# Fitting a nanobody to a methionine-rich patch on a sugar phosphotransferase

This site on protein-N(Pi)-phosphohistidine--sugar phosphotransferase posed a mixed chemical problem. A binder had to cover a greasy surface rich in flexible methionines while accommodating aspartates, whose charges are costly to bury without a polar partner. All structures and outcomes here came from computation, and none was measured at the bench.

Target: MFGFKKKSKSVKLNAIASGQLISITAVADDVFAQKMMGDGFAVEPNDGEITAPTAGKIESVADTKHAIMMTTTDGLEIMLHLGLDTVKLKGAPFETHVKVGDTVALGDPLVTMDLEAIQAADKKTTVMTVVTNMDDVEKMDVIPNQMVTKNDAVATVTVQSK

Starting nanobody: QVQLQESGGGLVQPGGSLRLSCAASGFTGRVVRSSWVRQAPGEGREWVSDIYGRTGRTYYADSVKGRFTIARDNVKNTLYLLMDSLKSDDTAVYYCARLEFDERDLVIRIYWGQGTQVTVSS

Numbering is sequential along each chain and follows no antibody scheme. At the start, the binder's CDR3 laid L99, F101, L106, I108 and I110 against the hydrophobic patch, which included target M36, M37, M69 and M79. In CDR1, R33 reached target K35 and M36, while CDR2 gathered around target D135.

## The methionine patch and the loops around it

The first variant paired R33V in CDR1 with F101L in CDR3 and was about level with the start by the score. Valine still rested on target M36 but could not reproduce the arginine's hydrogen bonds to the K35 and M36 backbone. Leucine kept the phenylalanine's contact with target M37 without reaching M69 or M79, and binder L99 picked up target V31. The edits may have been individually mild or may have offset each other, and the starting design was retained.

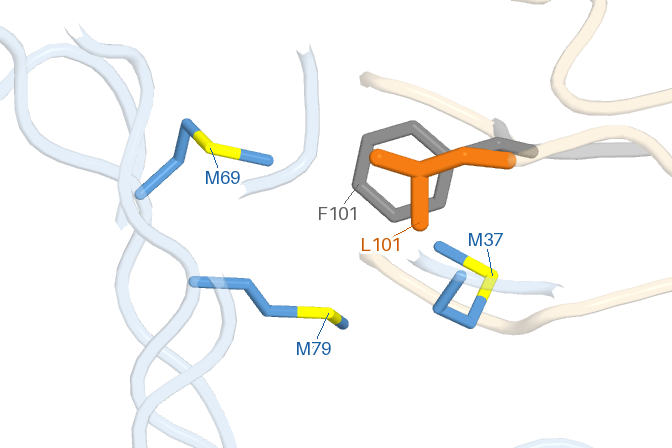
F101L beside target M37, M69 and M79, with the old side chain in gray, the new one in orange and target residues in blue. Throughout, dashed lines are the polar contacts of just the one model drawn; the discussion ignores those that don't recur across predictions.

Y52R in CDR2 together with I108P in CDR3 was predicted to stabilize the complex greatly. The tyrosine had leaned on target M134 and D135, whereas arginine lay against D135 and formed a salt bridge with it. Proline kept the isoleucine's contacts with target F32 and M37 and exchanged M79 for V31.

Neighbouring contacts shifted too. Binder Y59 gained a hydrogen bond to target D135, binder L99 met target V31, and the backbones of binder R104 and target D63 paired up, while binder L106 lost its backbone hydrogen bond to target H66. Charge pairing and a stiffer loop were both plausible contributors, but this variant could not separate them. It became the best design so far, and both edits were carried forward.

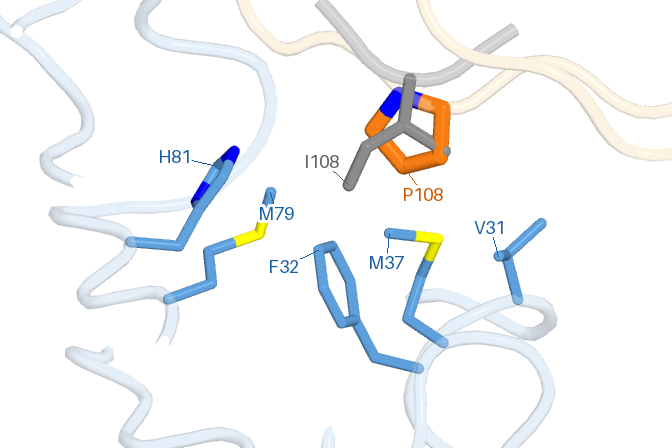
I108P with target V31, F32, M37, M79 and H81.

## Contacts near target M36 and D63

Combining R33M with the CDR3 edit R104K was predicted to be harmless, though it offered no gain and was not kept. Methionine preserved the packing against target M36 without the hydrogen bond to its backbone. Lysine maintained the backbone pairing with target D63 but not the salt bridge that R104 had made there, and binder R52 also lost its bridge to target D135. These polar contacts therefore looked dispensable in this setting.

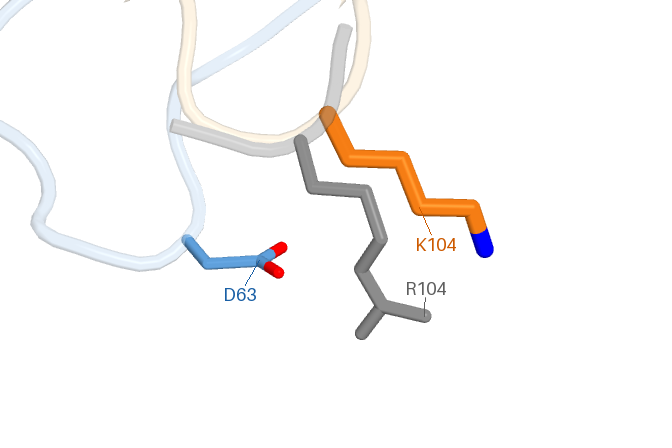
R104K next to target D63.

The variant carrying L99V and R104H was far inferior by the score. Binder L99 had spanned target V31, M36 and M37, but the shorter valine reached only M36. Histidine held the backbone bond to target D63 without the salt bridge, and target D135 lost both its bridge to binder R52 and its packing with binder T55. Reduced hydrophobic coverage at position 99 seemed the likelier cause, although the paired edits left that unproven.

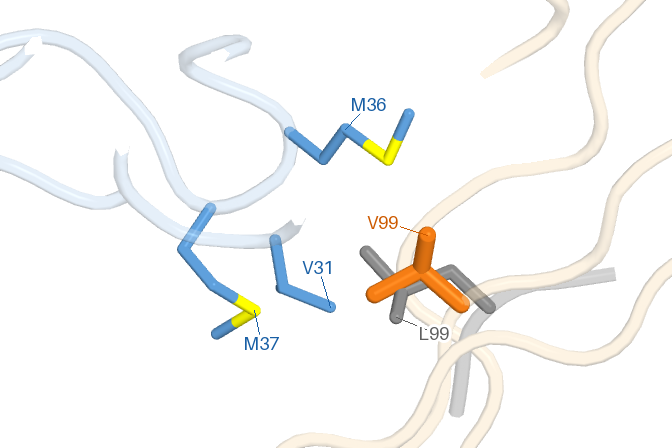
L99V against target V31, M36 and M37.

On its own, L99Q was predicted to destabilize the complex severely. The glutamine could not be placed reliably, so there were no new contacts to compare with the leucine's hold on target V31, M36 and M37. A reasonable inference was that an amide, which needs hydrogen-bond partners when buried, suited this nonpolar surface poorly. Leucine stayed.

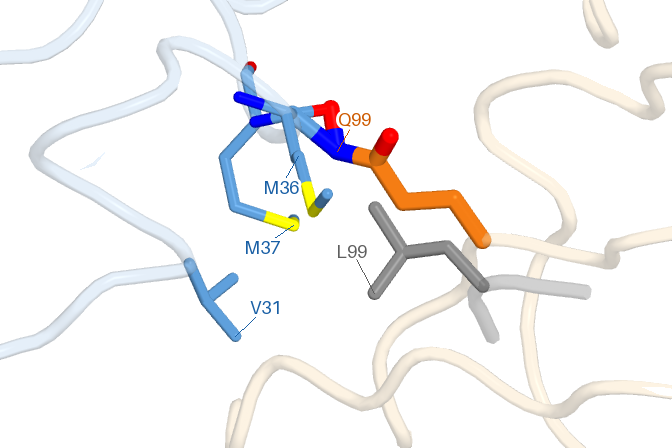
L99Q with target V31, M36 and M37.

Reversing a charge with R104E left the score essentially unchanged. The salt bridge to target D63 gave way to a close approach of like charges, yet the hydrogen bond between the backbones survived. Perhaps water screened the side chains enough that their charges mattered little. The best design so far kept its arginine.

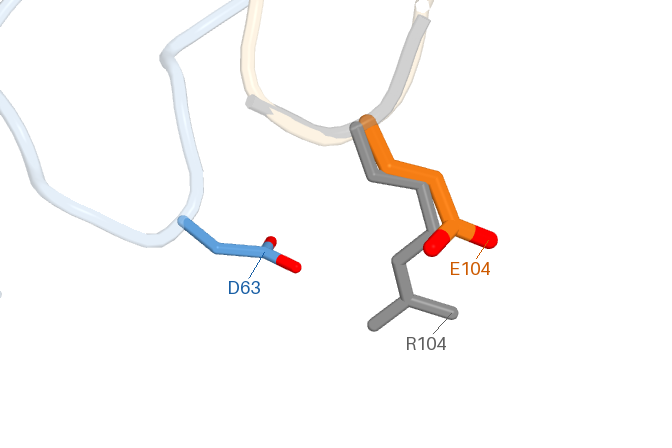
R104E beside target D63.

Introducing the aromatic pair R33W and R104Y was predicted to be neutral, and neither edit was adopted. Tryptophan, whose ring carries an NH donor, both packed against target M36 and bonded to its backbone, as arginine had. Tyrosine retained only the backbone link to target D63. Binder R52 lost its salt bridge to target D135 and binder L99 slipped away from target V31, with no evident net cost.

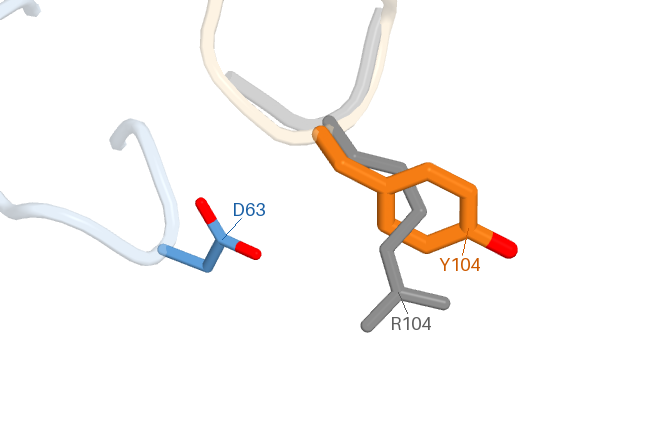
R104Y alongside target D63.

R33Q with R104G was predicted to be harmful. Glutamine stayed against target M36 but dropped the hydrogen bond, while glycine only grazed target A62 and D63, losing both the salt bridge and the backbone pairing. Also gone were the bridge from binder R52 to target D135 and the backbone hydrogen bond from binder D105 to target H66. Glycine's flexibility may have loosened CDR3, though a contribution from Q33 could not be excluded.

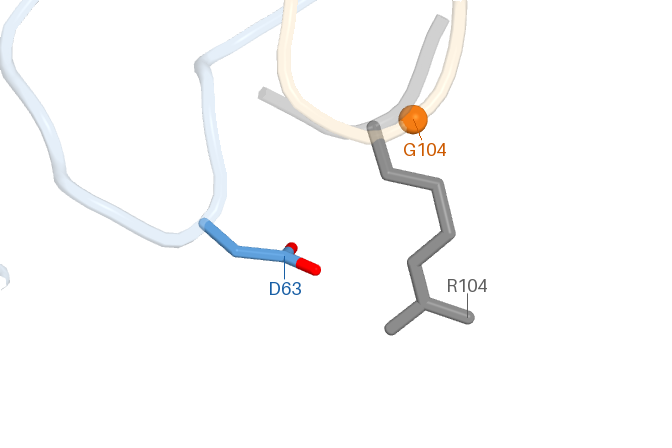
R104G near target D63.

The single edit R33E was inferior by the score. Arginine had covered target M36 and donated a hydrogen bond to its backbone, whereas glutamate scarcely reached that residue. Binder R57 also lost its bond to the backbone of target D135. A carboxylate probably made a poor neighbour for a methionine side chain and backbone carbonyls, and R33 remained in place.

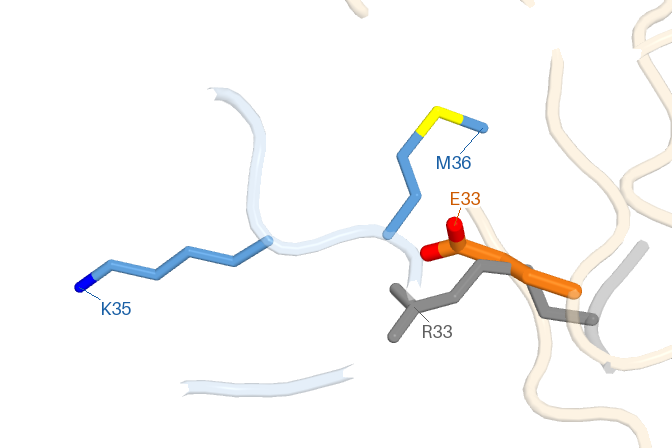
R33E with target K35 and M36.

## CDR2 at target D135, and CDR3 from M37 to D63

In CDR2, R57K was predicted to be harmless. Lysine packed against target D135 as arginine had, but no longer hydrogen bonded to its backbone. A long, positively charged side chain apparently sufficed without that bond. With no advantage to show, the edit was not carried forward.

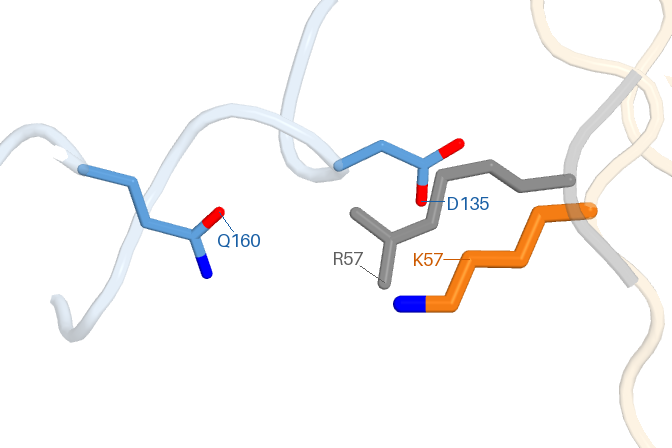
R57K near target D135 and Q160.

F101L, this time alone, was superior by the score. In the best design so far, the phenylalanine had only brushed target M37, whereas leucine settled against both M37 and M79. The smaller, branched side chain presumably fitted the available space better, and this variant became the new best design so far.

The same edit had earlier been part of a neutral pair with R33V, but there it had replaced a well-packed phenylalanine in a loop that still held I108. Either the changed background or the absence of R33V could have accounted for the difference.

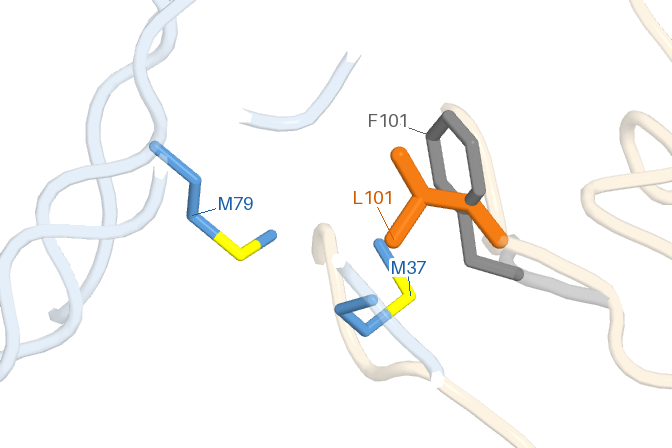
F101L against target M37 and M79.

Restoring tyrosine with R52Y, together with R104E, was predicted to be very harmful. The salt bridge from position 52 to target D135 disappeared, and the tyrosine found no lasting contact to replace it. Glutamate again kept the backbone bond to target D63 while sitting close to its negative charge. Because R104E alone had been tolerated, suspicion fell mainly on Y52, with the caveat that the earlier test had lacked L101.

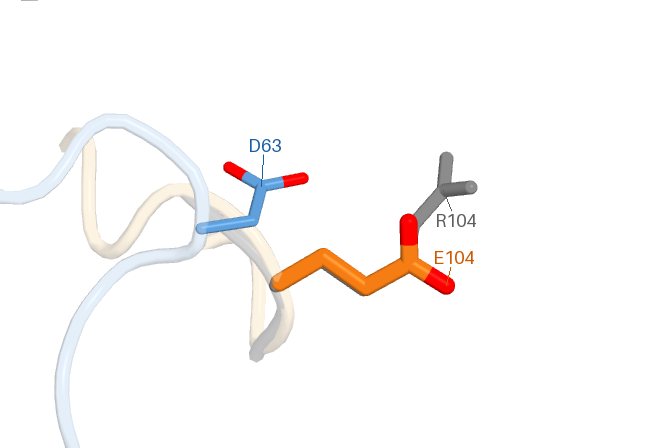
R104E next to target D63.

R52L made no appreciable difference to the score, so arginine was retained. Leucine packed against target D135 in place of the salt bridge, binder R54 formed its own bridge to that aspartate, and binder Y59 lost its hydrogen bond there. Position 52 evidently did not have to be charged, perhaps because leucine stayed in contact while a neighbour supplied the charge.

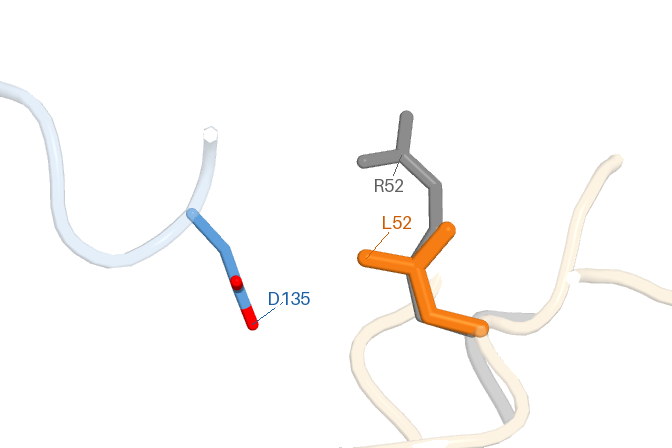
R52L beside target D135.

Tested alone, R104K was predicted neither to stabilize nor to destabilize the complex, and it was set aside. Both residues made the same main-chain hydrogen bond to target D63, which fitted the idea that this position worked chiefly through its backbone.

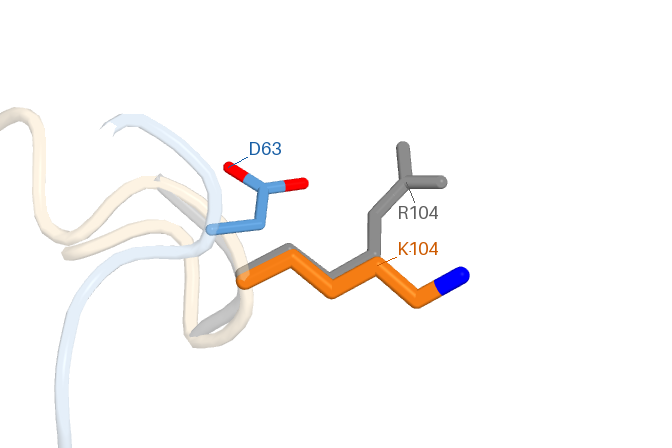
R104K with target D63.

## CDR1 at target M36 and CDR2 among the acidic residues

The pair R33T and R57A was predicted to destabilize the complex. The arginines had packed against target M36 and D135, respectively, and each had bonded to its partner's backbone. Threonine and alanine were left with only glancing contact. Both were probably too short, but the cost could not be divided between them.

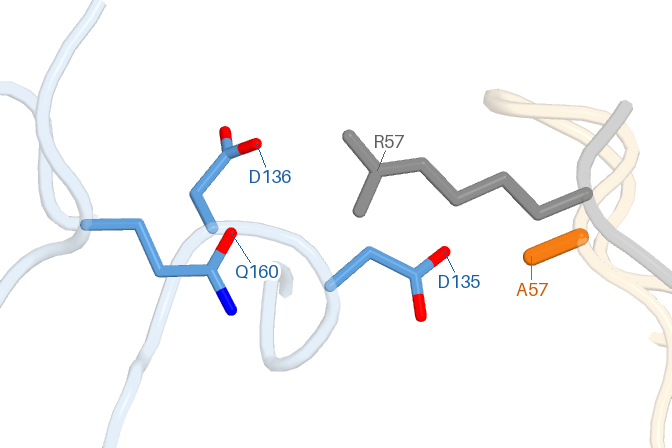
R57A near target D135, D136 and Q160.

A variant with R33G and the CDR3 edit R109S was inferior by the score. Glycine gave up the packing and hydrogen bond at target M36, and binder L99 lost touch with target V31. Position 109 made no consistent target contact before or after. The contacts thus pointed toward G33, although an indirect effect of S109 on loop shape remained possible.

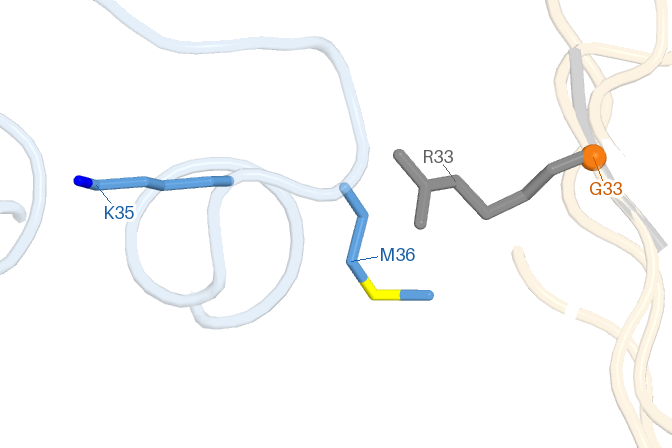
R33G with target K35 and M36.

The CDR2 edit R54K was predicted to be harmless but no more than that, leaving the best design so far unchanged. Arginine had formed a salt bridge with target D136, and lysine formed one with target E77 instead. With several carboxylates within reach, one pairing seemed to serve about as well as another.

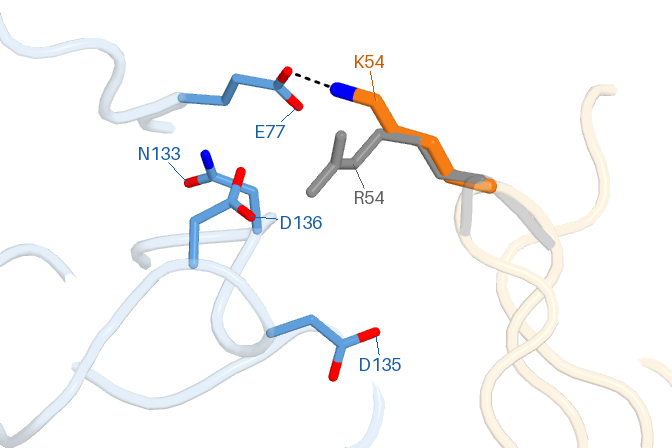
R54K among target E77, N133, D135 and D136.

## The interface as a whole

The best design overall carried Y52R, F101L and I108P. It was far superior to the start by the score, and its interface was predicted with confidence.

Final nanobody: QVQLQESGGGLVQPGGSLRLSCAASGFTGRVVRSSWVRQAPGEGREWVSDIRGRTGRTYYADSVKGRFTIARDNVKNTLYLLMDSLKSDDTAVYYCARLELDERDLVPRIYWGQGTQVTVSS

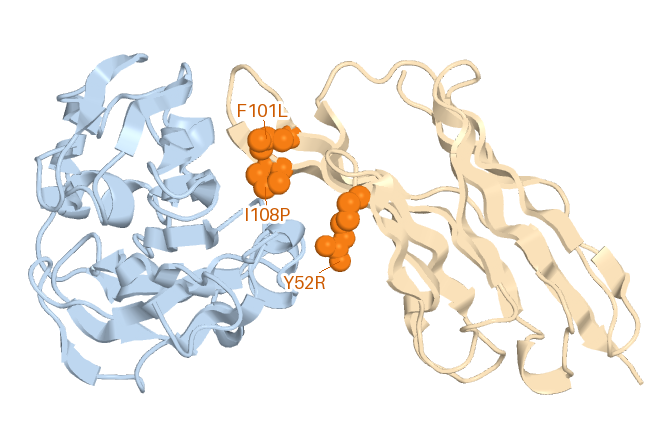
The final complex, with the target in pale blue, the binder in pale orange and side chains that differ from the start as orange spheres.

The predictions favored a nonpolar CDR3 surface closely fitted to the methionine patch. Binder L99 covered target V31, M36 and M37, binder L101 met target M37 and M79, and binder P108 sat against target V31, F32 and M37, although the proline was never tested alone. Binder L106 on the target strand around I68 and binder I110 on target M36 extended that surface, but neither was varied.

Around the patch, the predictions favored a side chain at binder position 33 that could pack on target M36, with arginine retained and valine, methionine and tryptophan tolerated in paired edits. In CDR2, they favored arginine or leucine at 52 and accepted arginine or lysine at 54 and 57, facing the acidic region around target D135. Binder position 104 tolerated either charge, and its backbone bond to target D63 appeared to matter more than its side chain.

The clearest things to avoid were glutamine at binder position 99 and glutamate at 33, each predicted to be harmful alone. Paired edits also cast doubt on valine at 99, tyrosine at 52, glycine at 104 and very small residues at 33 or 57. Across the series, the predictions favored keeping the methionine patch well covered over preserving any particular salt bridge.